Biochemist: The target is a bacterial PqqA binding protein, with this sequence: MDRSTPIALARGVRLQWEPAQEARVLLYPEGMVQLNESAGEILALCDGRTLADLIDELSRRFPDADVADDVVEFLVDARSQGWVQWEEQGHEH

The starting binder is a nanobody: QLQLVESGGGLVQAGGSMRLSCAASRNLGDAPVGWHRQAPGKQRELVAKISEEGIDYADSVKGRFTISRDNTKNTVYLQMNSLKVEDTAVYYCAAEDKRLMADYWGQGTQVTVSS

The two are predicted to dock like this:
């Protein structure tokens, strides 16, 4: 996963704040996912910015933690669930 | 994406019984699954939960409700006996994804208990 790769929510997936649950939720046609605080903060940064920018922002918010590996692991899992999307850059054709 | 679909709700007289089903679009394995309910004007509350650690019930339903799981059908059930008017609510199924620290939710099924 290249640090210059833009990362966004998957097509048909929306992220919003849900006051009734006091949490961020992902909405998609077949259902809803209620996120814990960490998952919601990562996904809120999946707005088309690069992985590098996303990690930089989280590092500023959590300066005492090394977030890079945990964030990449989360994003890989989130892509497998259809929550986020990206195109591999430098990928051999 | 994982889909949860609740069914089995409807109108029932007080003292009656009803079984809710939560059908998952894929095998949930041992993932924690809970039934929640929300009555009009109230906060959503956990009613029953099944996980590897066991089964938990809210005090208000203990002895009357039973949660069970059939992984061959990818379905979790809530058997509701001795229903009371106070049990009237929309019932939601939720499954935890520990890897992503998130919960999947169904759209809910209405249960109305009449006196």
């Amino acid at each position: 996963m290249d640090r210059s790769t833009p990362i966004a929510l998957a097509r048909g997936v929306r992220l919003q704040w849900e006051p009734a649950q006091e949490a961020r939720v992902l909405l998609y046609p077949e259902g809803m996912v209620q996120l814990n605080e960490s998952a919601g903060e990562i996904l809120a940064l999946c707005d088309g910015r690069t992985l590098a920018d996303l990690i930089d922002e989280l590092s500023r918010r959590f300066p005492d933690a090394d977030v890079a590996d945990d964030v990449v692991e989360f994003l890989v899992d989130a892509r497998s669930q259809g929550w986020v999307q990206w195109e591999e850059q430098g990928h051999e054709h | 994406q994982l889909q949860l679909v609740e069914s089995g709700g409807g109108l029932v007289q007080a003292g009656g019984s009803m079984r809710l089903s939560c059908a998952a679009s894929r095998n949930l394995g041992d993932a924690p699954v809970g039934w929640h309910r929300q009555a009009p004007g109230k906060q959503r509350e956990l009613v029953a939960k099944i996980s590897e650690e066991g089964i938990d019930y809210a005090d208000s339903v203990k002895g009357r409700f039973t949660i069970s799981r059939d992984n061959t059908k990818n379905t979790v059930y809530l058997q509701m006996n001795s229903l009371k008017v106070e049990d009237t609510a929309v019932y939601y199924c939720a499954a935890e994804d520990k890897r992503l620290m998130a919960d999947y939710w169904g759209q809910g099924t209405q249960v109305t208990v009449s006196s």

What is the site like?

Structural biologist: It spans strands carrying target Tyr28 and Met32 to Leu35, a helix carrying Phe74, Asp77, Ala78 and Gln81, and nearby residues such as Asn36, Ala39 and Trp83. Numbering is sequential along each chain, with no antibody scheme. Every structure and outcome here is a prediction, with no measurement behind it.

Biochemist: The starting nanobody is our template until a candidate beats it. What does R99F, in its CDR3 loop, do?

Structural biologist: It underperforms in silico. An aromatic ring replaces a positive charge, but neither version has a reliable placement on the target, so no contacts explain the difference.

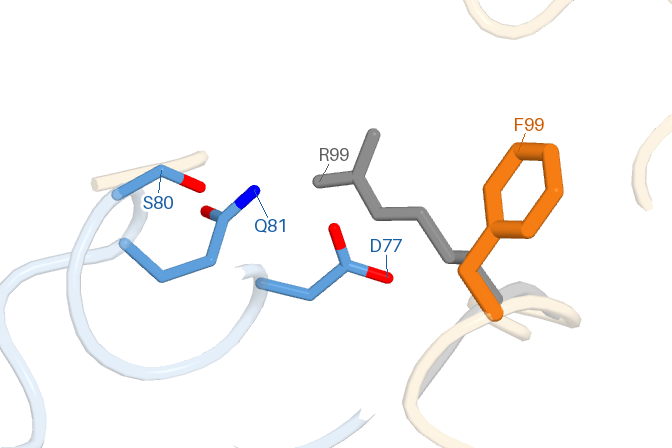
Binder mutation R99F near target Asp77, Ser80 and Gln81, with the old side chain gray, the new one orange and target residues blue. These views use one predicted model apiece and draw its polar contacts as dashes; the text counts only contacts that most of the models share.

Biochemist: What about Y104N, further along CDR3?

Structural biologist: This candidate is inferior by the score. A large phenol becomes a small amide, and the binding arrangement stays uncertain.

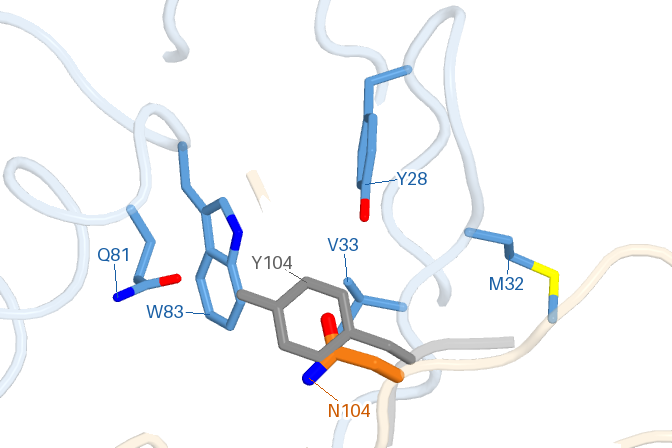
Binder mutation Y104N with target Tyr28, Val33 and Trp83.

Biochemist: And A102K, in the same loop?

Structural biologist: It is predicted to be harmful. A methyl group becomes a long, charged chain, but without a dependable complex I cannot blame either size or charge.

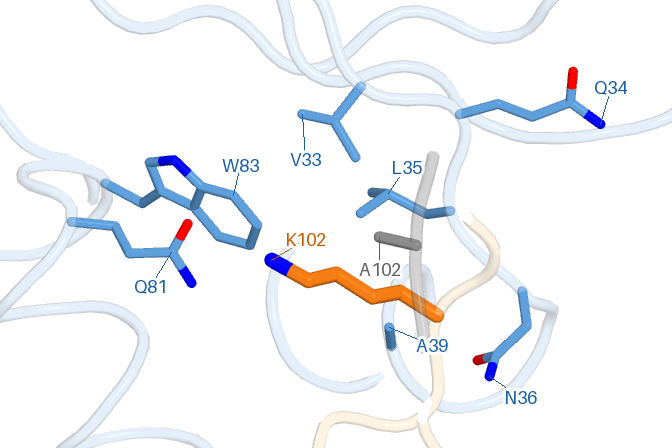
Binder mutation A102K with target Leu35, Asn36 and Trp83.

Biochemist: How does Y104V fare?

Structural biologist: It is predicted to weaken binding. Valine is hydrophobic but lacks the ring and hydroxyl. Again, neither nanobody docks convincingly, so the cause is unclear.

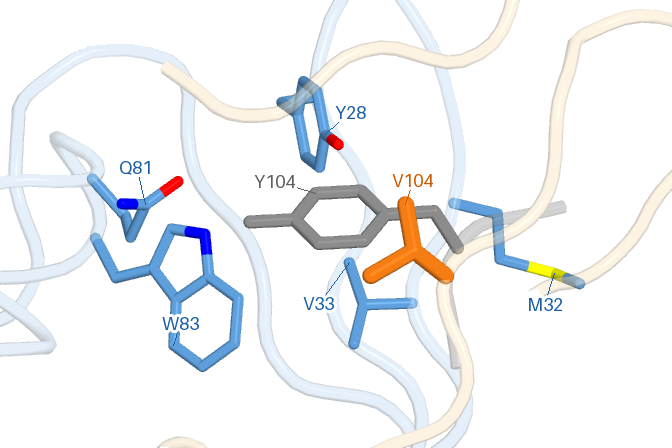
Binder mutation Y104V with target Tyr28, Val33 and Trp83.

Biochemist: What happens with D103W, also in CDR3?

Structural biologist: The modelled interface improves greatly, and this becomes the template. With Asp103 there is no settled placement; with Trp103 there is, and its backbone hydrogen-bonds to the backbone of target Gln34. That bond does not use the side chain, so I infer that adding the broad indole, removing the charge, or both helps the loop lie against the target strand.

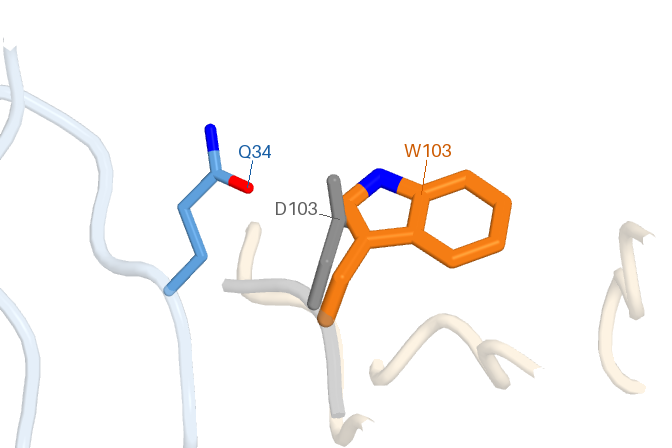
Binder mutation D103W with target Gln34.

Biochemist: With Trp103 in place, what does Y104N do?

Structural biologist: It underperforms badly in silico. Binder Tyr104 rests against target Tyr28, Val33 and Trp83 and hydrogen-bonds to Gln81 and Trp83. With asparagine, the placement becomes unreliable, suggesting that this template depends on those interactions.

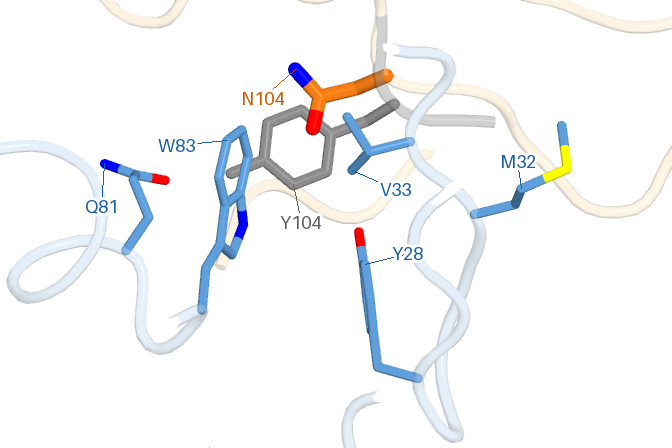
Binder mutation Y104N with target Tyr28, Val33, Gln81 and Trp83.

Biochemist: And Y104S?

Structural biologist: That is predicted to be very harmful. Serine keeps a hydroxyl, but probably cannot reach tyrosine's partners or cover the same surface, and no convincing complex emerges.

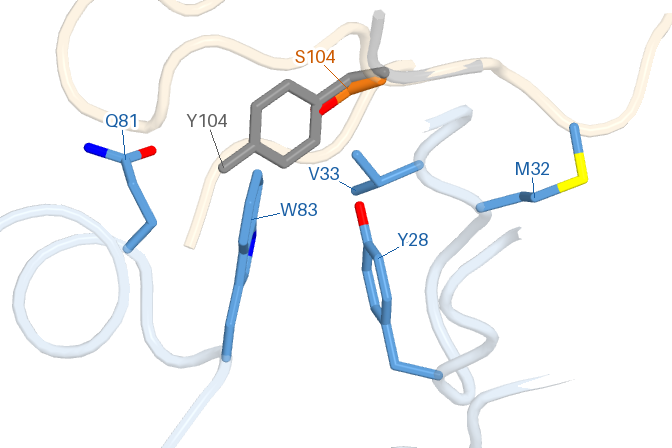
Binder mutation Y104S, overlaid on the earlier design's pose, with target Tyr28, Gln81 and Trp83.

Biochemist: What does L100A do in CDR3?

Structural biologist: The modelled interface deteriorates sharply. Binder Leu100 nestles among target Phe74, Asp77, Ala78, Gln81 and Trp83, whereas the alanine candidate has no clear placement. A lone methyl probably leaves this partly hydrophobic patch unfilled.

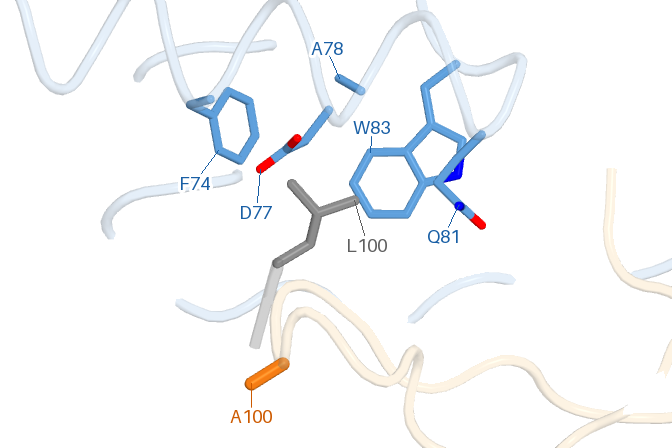
Binder mutation L100A, overlaid on the earlier design's pose, with target Phe74, Ala78 and Trp83.

Biochemist: How about E52A, over in CDR2?

Structural biologist: It is inferior by the score. Neither the glutamate nor the alanine makes consistent contact with the target, so the contacts offer no explanation.

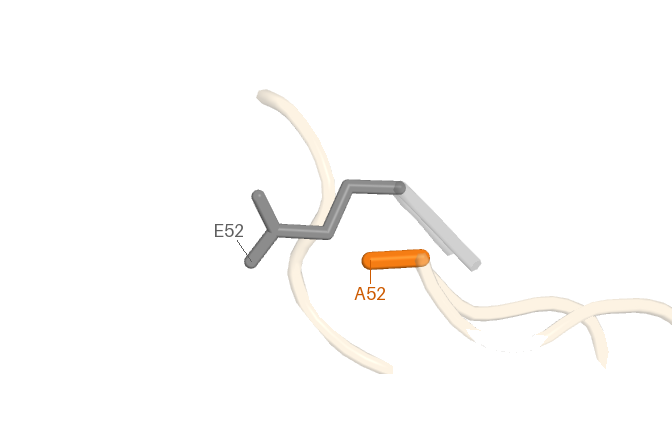
Binder mutation E52A, with no target residue close enough to draw.

Biochemist: Back in CDR3, what comes of R99D?

Structural biologist: It is predicted to weaken binding greatly. Binder Arg99 lies against target Asp77 and forms a salt bridge with it. With aspartate, the docking becomes uncertain, plausibly because an attractive pair gives way to two negative charges.

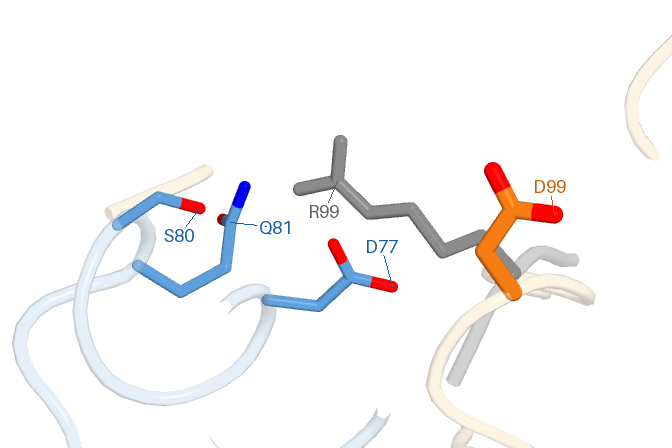
Binder mutation R99D with target Asp77, Ser80 and Gln81.

Biochemist: And D97N, earlier in that loop?

Structural biologist: This candidate outperforms the template in silico, so Asn97 is carried forward with Trp103. Both aspartate and asparagine only graze target Gln81, so contacts do not explain the gain. The mutation removes a negative charge while roughly preserving shape, which might suit a site containing target Asp77.

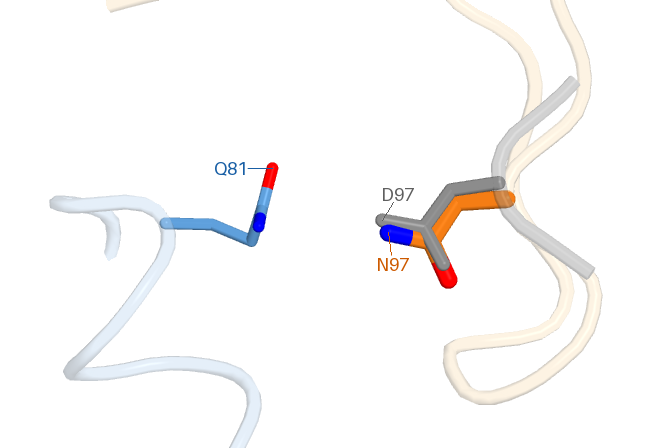
Binder mutation D97N with target Gln81.

Biochemist: On that template, what does A102P do?

Structural biologist: It is predicted to be severely harmful. Binder Ala102 tucks against target Leu35 and Trp83, while the proline candidate cannot be placed reliably. Proline restricts the backbone and removes its amide hydrogen, which may disturb the pairing of neighbouring binder Trp103 with the target strand.

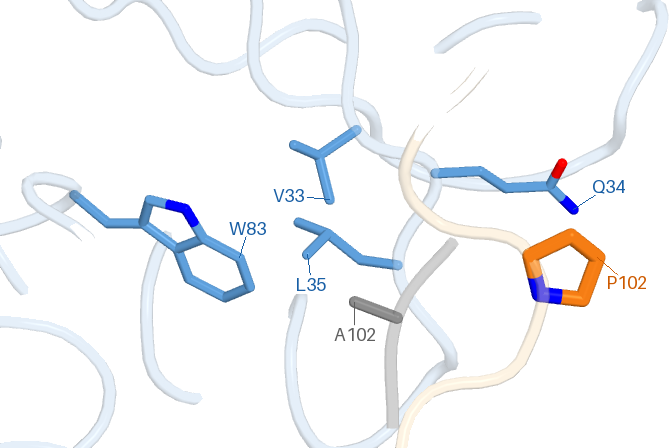
Binder mutation A102P, overlaid on the earlier design's pose, with target Gln34, Leu35 and Trp83.

Biochemist: How does L100M compare?

Structural biologist: The modelled interface deteriorates. Methionine touches the same target residues as leucine. Elsewhere, binder Asn97 gains a hydrogen bond to target Gln81, while binder Ala102 loses its contact with target Leu35. The flexible, unbranched chain may seat the loop less well, and the added bond does not appear to compensate.

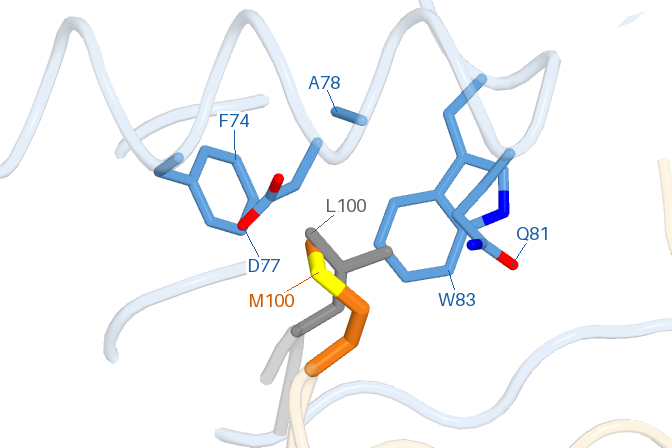
Binder mutation L100M with target Phe74, Asp77, Ala78, Gln81 and Trp83.

Biochemist: And L100F?

Structural biologist: It is far inferior by the score. Leucine's fit between the target helix and Trp83 gives way to an unresolved placement, perhaps because the ring is too bulky and rigid. Together with alanine and methionine, this suggests that the patch selects for size and shape as well as hydrophobicity.

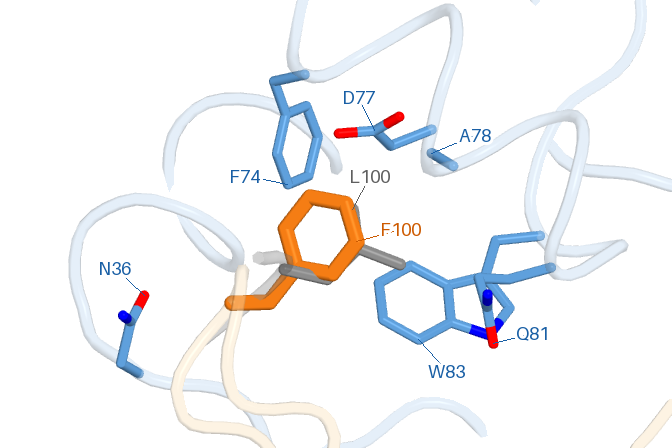
Binder mutation L100F with target Asn36, Phe74, Ala78 and Trp83.

Biochemist: What about Y104A?

Structural biologist: The modelled interface deteriorates greatly. Tyrosine's packing against target Tyr28, Val33 and Trp83 disappears, as do its hydrogen bonds, and alanine merely brushes Met32 and Val33. It seems to offer too little in exchange.

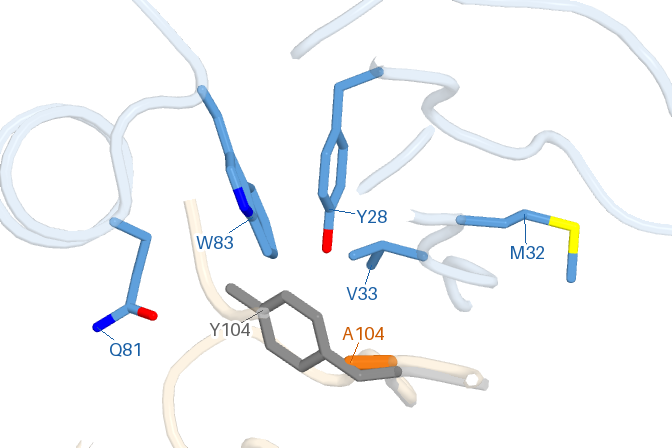
Binder mutation Y104A with target Tyr28, Met32, Val33 and Trp83.

Biochemist: And Y104N on this template?

Structural biologist: Here it is predicted to strengthen binding, and it joins the template. Binder Asn104 trades tyrosine's contacts for a hydrogen bond to target Tyr28, and binder Met101 gains contact with target Ala39. An amide can make polar interactions that alanine's methyl cannot, which may distinguish those candidates. Yet the same mutation underperforms on both earlier templates, and the only difference from the more recent one is Asn97. Its benefit therefore appears to depend on D97N, though the contacts do not reveal why.

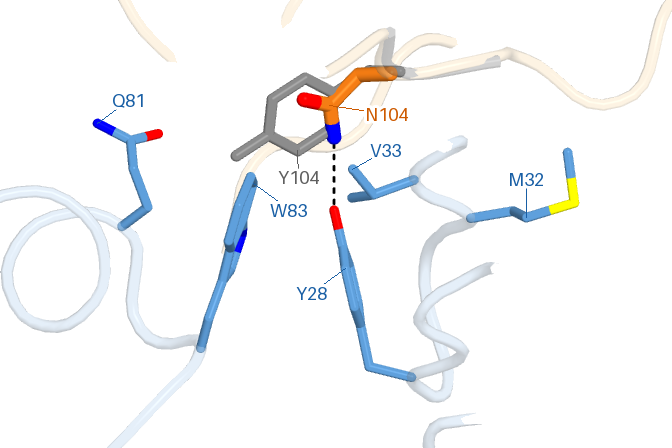
Binder mutation Y104N with target Tyr28, Met32, Val33 and Trp83.

Biochemist: What does R99I do?

Structural biologist: It underperforms by a wide margin in silico. Binder Arg99 forms its salt bridge with target Asp77, which isoleucine cannot do, and the candidate has no dependable placement. Since a neutral replacement also does poorly, losing the positive partner probably matters even without repulsion.

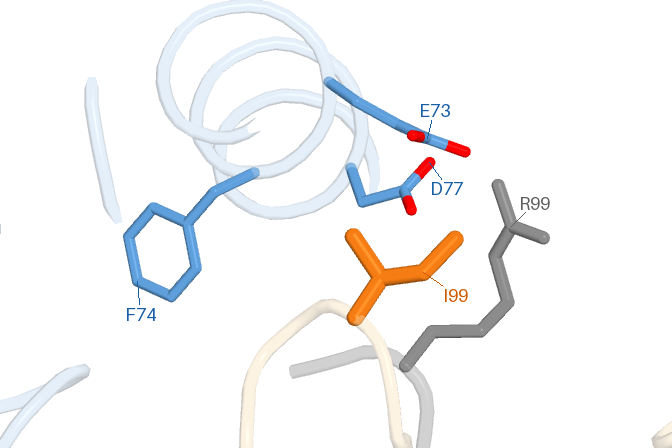
Binder mutation R99I with target Glu73, Phe74 and Asp77.

Biochemist: Which design comes out best overall?

Structural biologist: The one carrying D97N, D103W and Y104N. It is far superior to the start by the score, and its interface is confidently predicted. Its sequence is: QLQLVESGGGLVQAGGSMRLSCAASRNLGDAPVGWHRQAPGKQRELVAKISEEGIDYADSVKGRFTISRDNTKNTVYLQMNSLKVEDTAVYYCAAENKRLMAWNWGQGTQVTVSS

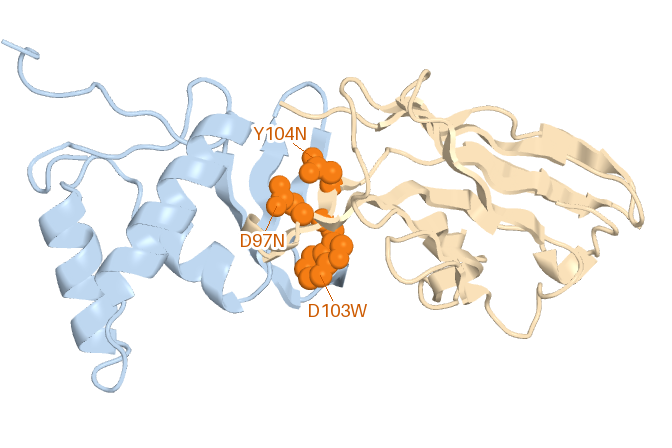
The whole final complex, with the target pale blue, the binder pale orange and side chains that differ from the start as orange spheres.

Biochemist: So what does this target want from a binder?

Structural biologist: The predictions favor a CDR3 that runs along the target strand while reaching the helix. Binder Met101, Trp103 and framework Trp105 pair backbone to backbone with target Asn36, Gln34 and Met32, respectively. These large residues also pack there: Met101 against target Asn36, Ser38, Ala39 and Phe74, Trp103 against Gln34 and Asn36, and Trp105 against Met32. The binder's N-terminus adds contacts with target Tyr28, Glu30 and Gly82. Of these binder positions, only 103 is probed by a mutation, and tryptophan is strongly favored over aspartate.

They also favor binder Arg99 as a positive partner for target Asp77, a branched Leu100 beside target Phe74 and Trp83, and a small Ala102 against target Leu35. Neutral asparagine is preferred to aspartate at binder position 97. At 104, tyrosine is favored alongside Asp97, but asparagine, bonded to target Tyr28, is favored alongside Asn97.

The predictions argue against acidic or hydrophobic replacements at binder position 99, smaller, unbranched or aromatic ones at 100, lysine or proline at 102, and alanine at 52 or 104. Serine and valine at 104 are disfavored too, though only with Asp97 present are they examined, and a preference at that position can reverse when another part of the loop changes.